The target was methylated-DNA--[protein]-cysteine S-methyltransferase, a DNA repair protein, from Aliarcobacter thereius. Its site was a mostly helical surface combining hydrophobic side chains with lysines and arginines, and the binder was a 64-residue helical minibinder.

Target sequence: MNSESKIFFSSFTIHKITFQVISYDSDLIYLSPFSKDFNKSLEFFKKELNSEYVEKNDEEFIKLKEELIEYFNNKRVSFTISYKTFGTEFQKKVWNILTTIPYGKTISYKEEASMLGNEKAFRAVANANGRNRISIIIPCHRVISHNGEIGGYTGGIDIKKELLRVESINQKY

Starting binder sequence: MKLTKSDAREMARDAIERYRFSSGDDEEEIAKELLDIVEVFQEISDDEEEKRRVKEKIRRALAR

Co-folded model of the target and the binder:
Amino acid sequence: MNSESKIFFSSFTIHKITFQVISYDSDLIYLSPFSKDFNKSLEFFKKELNSEYVEKNDEEFIKLKEELIEYFNNKRVSFTISYKTFGTEFQKKVWNILTTIPYGKTISYKEEASMLGNEKAFRAVANANGRNRISIIIPCHRVISHNGEIGGYTGGIDIKKELLRVESINQKY
Amino acid sequence: MKLTKSDAREMARDAIERYRFSSGDDEEEIAKELLDIVEVFQEISDDEEEKRRVKEKIRRALAR
């Protein structure tokens, strides 16, 4: 008797970055800079959610698009978008820590691992950061190497640098 | 929300799989990750036999 939930997807360009997005049941489940593997992500979600109903829907993402425009224009420091993550319990613990890093601040991979109780896990933590499917909102770009080097980023290191630059402009508040 | 033995075993399983298909610089970094996971598990577990089995599993994976 339930209304059938659909997997919606779209893409749009903001700040010269093309984003691909997926939602399910009104929750954002994927936000990433362009990836050639987008169809693999879509197939993953079809299986994970046991859903065959996939539809392009630009209007589903209007609020997200508006908030991202505000973010890149230095007018937003946090998001109100409902989202859901998919992963192992370890991955979810790592991503939850990421959400506690304030806008415009960074921590090291070792500091992130220390919050889980053992800084020796920092390489595994870095790998889990790279598995984040909800860029920006789960702020894995805010984690850098202990020595201050940027580190890696799934969408490419140039995008990570730009996100950090954007956040550094709005530091006064 | 501390790391558990289950987390450390999942970390190891994932890293072993990635190591098997890795090459070059990725291989070395994943090997370091596997060694780190041994130390993490040793900090979490009170069971000497578990520690030894996990350590040996990782050492065998690195031998490939």
């Amino acid at each position: 008797m339930n209304s059938e939930s659909k997997i919606f997807f779209s893409s749009f360009t903001i700040h010269k970055i093309t984003f691909q997005v997926i939602s399910y049941d009104s929750d954002l489940i994927y936000l990433s800079p362009f990836s050639k593997d987008f169809n693999k992500s879509l197939e993953f979600f079809k299986k994970e959610l046991n859903s065959e109903y996939v539809e392009k829907n630009d209007e589903e993402f209007i609020k997200l698009k508006e908030e991202l425009i505000e973010y890149f224009n230095n007018k937003r420091v946090s998001f109100t978008i409902s989202y859901k993550t998919f992963g192992t319990e370890f991955q979810k613990k790592v991503w939850n820590i990421l959400t506690t890093i304030p806008y415009g601040k960074t921590i090291s991979y070792k500091e992130e691992a220390s919050m889980l109780g053992n800084e020796k896990a920092f390489r595994a933590v870095a790998n889990a950061n790279g598995r984040n499917r909800i860029s920006i909102i789960i702020p894995c770009h805010r984690v850098i190497s202990h020595n201050g080097e940027i580190g890696g980023y799934t969408g490419g290191i140039d995008i990570k640098k730009e996100l950090l630059r954007v956040e550094s402009i709005n530091q006064k508040y | 929300m501390k790391l558990t033995k289950s987390d450390a075993r999942e970390m190891a399983r994932d890293a072993i799989e990635r190591y098997r298909f890795s090459s070059g610089d990725d291989e070395e970094e994943i090997a370091k990750e596997l060694l780190d996971i041994v130390e993490v598990f040793q900090e979490i577990s009170d069971d000497e036999e578990e520690k030894r089995r996990v350590k040996e599993k990782i050492r065998r994976a690195l031998a490939r």

The binder's N-terminal loop and first helix lay against target F90, K93, L116 and N127, while its second helix ran past target K120, A121, R123 and A124. All structures and effects on binding were computed predictions, not measurements. Each step was compared with the baseline, the best design up to that point.

The first step, D to H at position 7, scored below the starting design. In the first helix, the aspartate had formed a salt bridge with target K93 and a hydrogen bond to the backbone of F90. Histidine touched both residues and E89 but made neither bond, a loss that new backbone hydrogen bonds from binder E10 apparently did not offset.

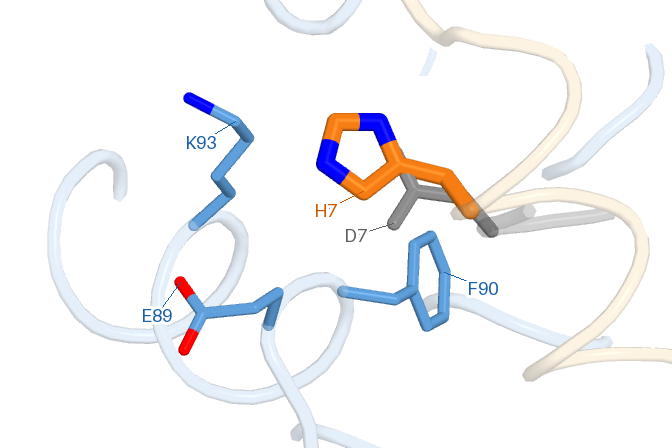
D to H at position 7, with the old side chain gray, the new one orange, and target E89, F90 and K93 blue. Throughout, dashed lines are the polar contacts of just the one model drawn; the text counts only contacts that most of the models share.

With R to Q at position 18, the modelled interaction became much weaker. Glutamine removed a positive charge near target R131 and hydrogen-bonded to N127, against which the arginine had rested. However, binder D14 lost its own bond to N127, suggesting that the original arrangement mattered more than relieving the repulsion.

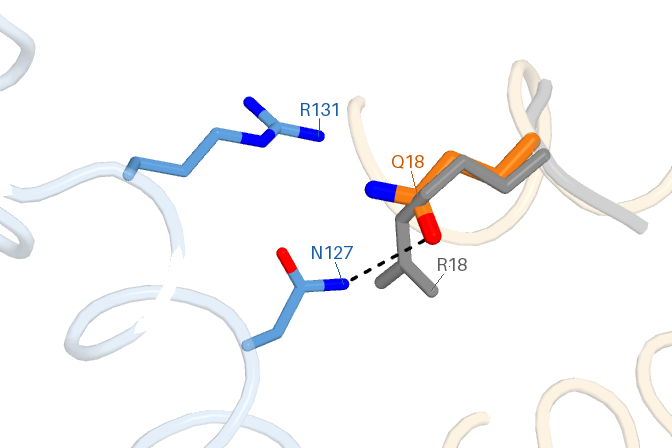
R to Q at position 18, beside target N127 and R131.

Combining L to V at position 3 with D to E at position 36 was computed to be strongly unfavorable. Valine retained the loop's contacts with target F90 and L116, while glutamate kept the second helix's salt bridge to R123 and added packing against F122 and R123. These contacts did not explain the decline.

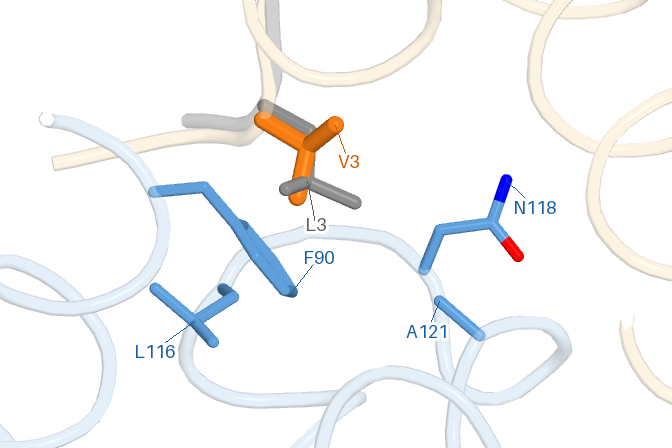
L to V at position 3, among target F90, L116, N118 and A121.

The mutation L to A at position 3 scored far below the baseline. The backbone hydrogen bond to target L116 survived, but the packing against F90 and L116 disappeared. A methyl group was probably too small to cover this hydrophobic patch.

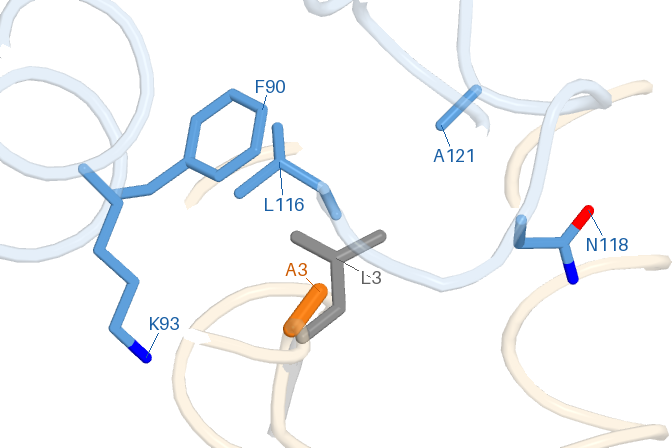
L to A at position 3, with nearby target residues including F90 and L116.

Next came D to T at position 36 and E to S at position 43, which greatly weakened the modelled interaction. Their respective salt bridges to target R123 and K120 were lost: threonine only grazed those residues, and serine hydrogen-bonded to N118. Removing two negative charges beside this basic stretch was a plausible cause, although their shares could not be separated.

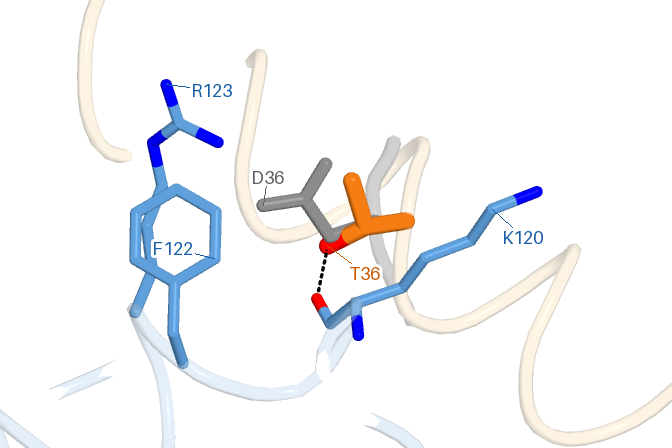
D to T at position 36, near target K120, F122 and R123.

Changing K to E at position 32 left the modelled interaction about the same. Glutamate lay against target R123 as lysine had, without the like-charge repulsion, but binder E43 lost its salt bridge to target K120. The two effects may have cancelled.

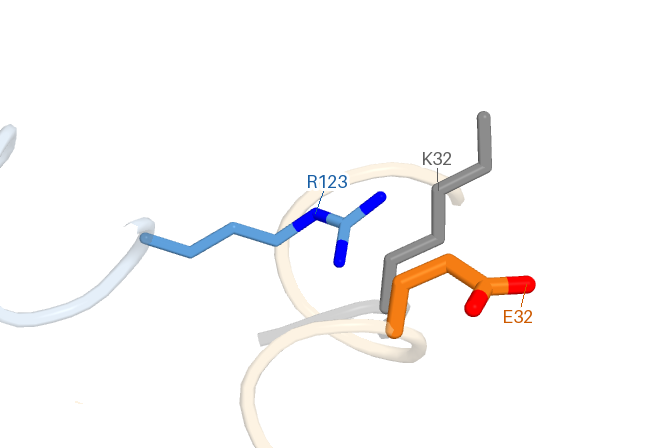
K to E at position 32, next to target R123.

On its own, D to E at position 36 scored level with the baseline. The longer side chain preserved the salt bridge to target R123, and its extra packing against F122 and R123 brought no evident benefit. This pointed to valine at position 3 as the likelier liability in the earlier pair.

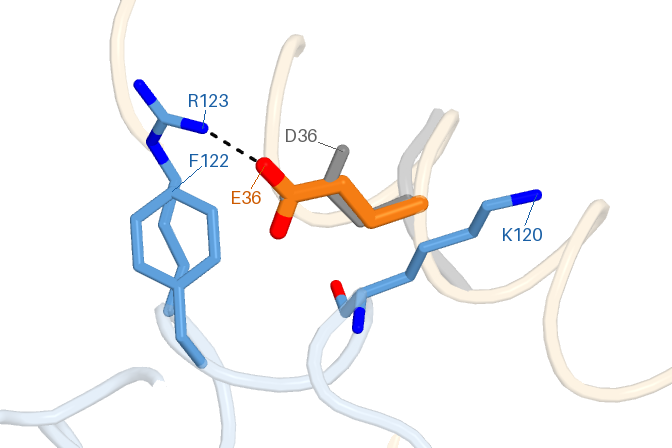
D to E at position 36, with target K120, F122 and R123.

The mutation R to E at position 59 was computed to be favorable and was carried into a new baseline. Neither residue at this third-helix position made a persistent contact with the target, so contacts offered no explanation. A more negative binder might suit the basic site, or the effect might have arisen within the binder's own fold.

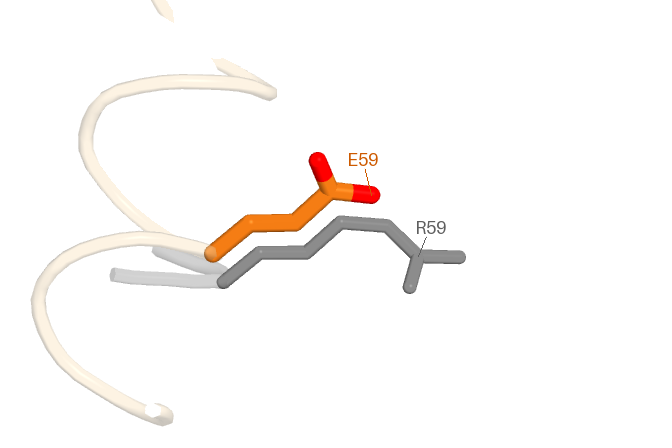
R to E at position 59, with no target residue close enough to be drawn.

Together, D to E at position 7 and E to D at position 39 scored far below this new baseline. Binder E7 kept the salt bridge to target K93 but lost the hydrogen bond to the F90 backbone, while the shorter D39 no longer bridged to target K120. Binder M1 and R18 gained hydrogen bonds elsewhere. Since both charges were conserved, side-chain reach probably mattered at one or both positions.

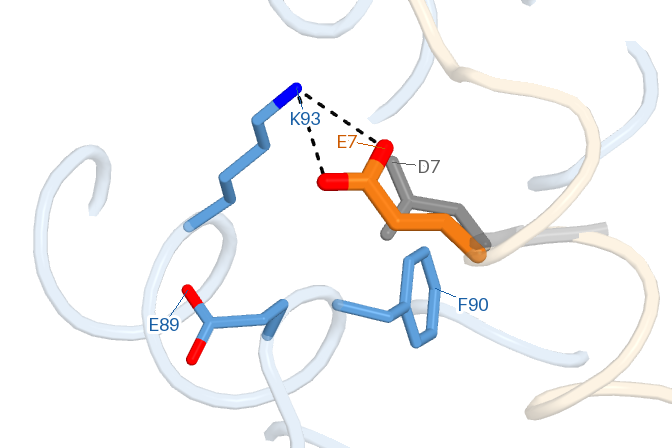
D to E at position 7, beside target E89, F90 and K93.

Pairing K to D at position 2 with V to Q at position 40 was computed to be highly unfavorable. Binder K2 had made a backbone hydrogen bond to target K93, and V40 had sat against target K120 and A121. The variant could not be placed reliably, so its contacts were unknown, and any penalty for putting a polar amide in valine's place remained conjecture.

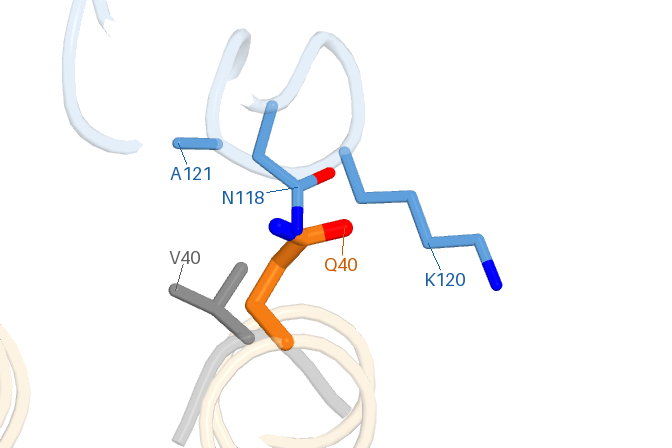
V to Q at position 40, with the variant laid onto the earlier design's pose near target N118, K120 and A121.

After M to S at position 1 and E to D at position 43, the modelled interaction grew stronger, and both mutations joined the baseline. Serine gave up methionine's packing against target K93, N96 and I97. In the preceding baseline, binder E43 had only hydrogen-bonded to target N118, whereas D43 made that bond and a salt bridge to K120. The shorter acid may have fitted better between them, but neither mutation was tested alone.

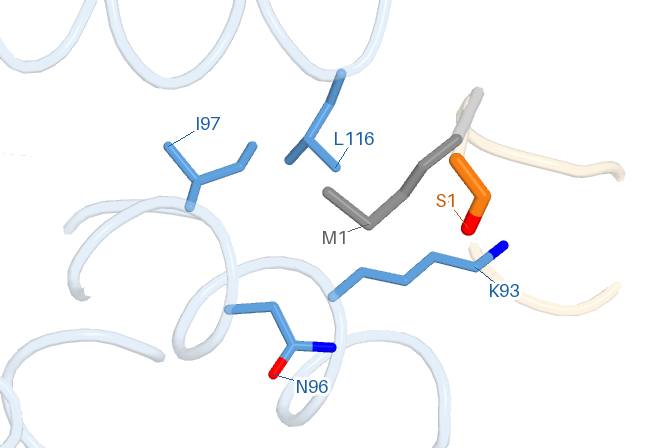
M to S at position 1, near target K93, N96, I97 and L116.

The step from E to H at position 33 scored far below the baseline. Histidine still lay against target R123 and A124, but in the first helix D7 lost its hydrogen bond to target F90, and D14 and R18 lost their contacts with N127. The ring, or the loss of negative charge, may have shifted how that helix sat.

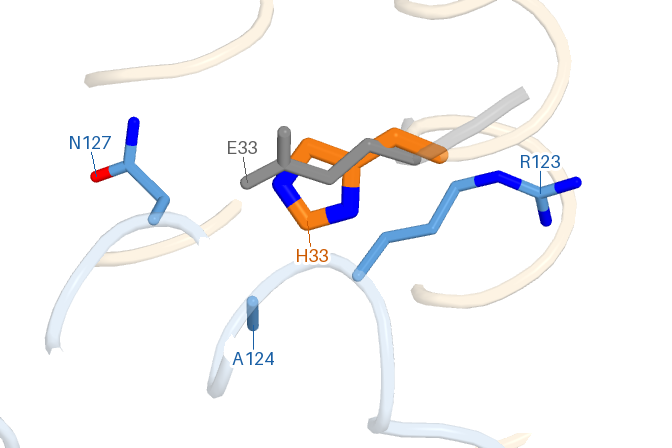
E to H at position 33, alongside target R123, A124 and N127.

Introducing T to E at position 4 with M to Y at position 11 made the modelled interaction much weaker. Glutamate formed a salt bridge to target K93, which threonine had scarcely reached, and tyrosine added N127 to methionine's contacts with F90 and A124. Meanwhile, binder D14 and R18 lost contacts with target N127, and binder E33 with A124, consistent with crowding by the ring, although its effect was not isolated.

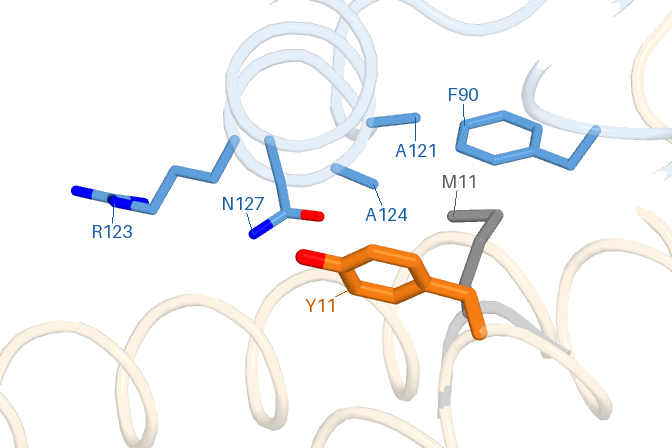
M to Y at position 11, among target F90, A121, R123, A124 and N127.

The mutation E to A at position 10 was computed to be roughly neutral and was not retained. Alanine lost the glutamate's contact with target T88, which therefore seemed to contribute little.

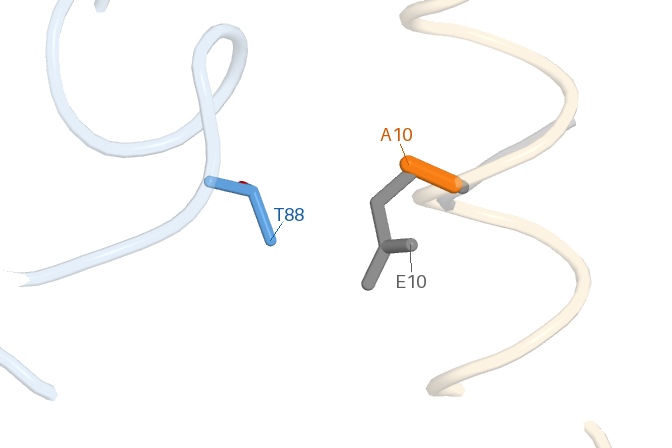
E to A at position 10, beside target T88.

A variant with L to F at position 3 and E to R at position 39 scored below the baseline. Phenylalanine kept leucine's contacts and also reached target N118 and A121, while arginine abolished the salt bridge to K120. The charge reversal may have outweighed the added packing, but the ring itself could also have been unfavorable.

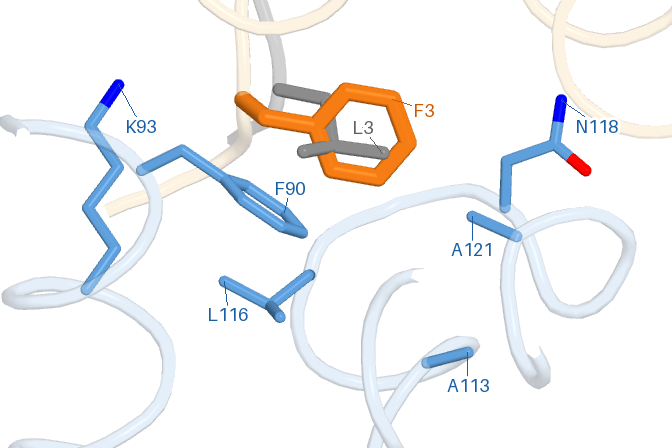
L to F at position 3, with target residues including F90, L116, N118 and A121.

With E to Q at position 29 and D to A at position 36, the modelled interaction was essentially unchanged, and the baseline stood. Both salt bridges to target R123 vanished, with glutamine hydrogen-bonding to it instead and alanine merely brushing K120. These ion pairs thus appeared dispensable, hinting that the earlier decline with T36 and S43 involved more than the charge at position 36.

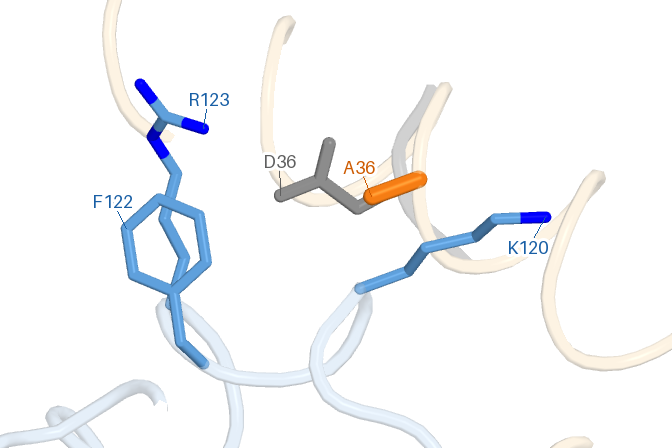
D to A at position 36, near target K120, F122 and R123.

The best design overall carried M to S at position 1, E to D at position 43 and R to E at position 59. It scored far above the start, and its interface was predicted with confidence.

Final binder sequence: SKLTKSDAREMARDAIERYRFSSGDDEEEIAKELLDIVEVFQDISDDEEEKRRVKEKIERALAR

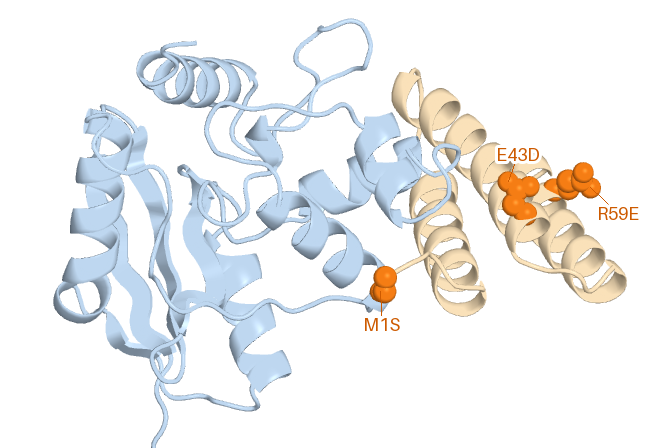
The final complex, with the target pale blue, the binder pale orange and the side chains that differ from the start as orange spheres.

The predictions favored a binder that covered target F90, L116 and A124 with medium-sized hydrophobic side chains, L3 and M11, with V40 probably helping at target A121. Around these, they favored polar groups of suitable reach: D7 for target K93 and the F90 backbone, D14 and R18 at target N127, E33 against target R123 and A124, and the acids E39 and D43 beside target K120. Glutamate was also preferred to arginine at position 59, away from the interface.

Binder positions 10, 29, 32 and 36 tolerated some substitutions without a predicted gain. The clearest changes to avoid were alanine at position 3, histidine at 7 or 33, and glutamine at 18. Paired mutations also cast doubt on valine at 3, tyrosine at 11, glutamine at 40, and a shorter or positive side chain at 39. Throughout, new contacts were not computed to be favorable when they came at the cost of the first helix's hydrogen bonds to target F90 and N127.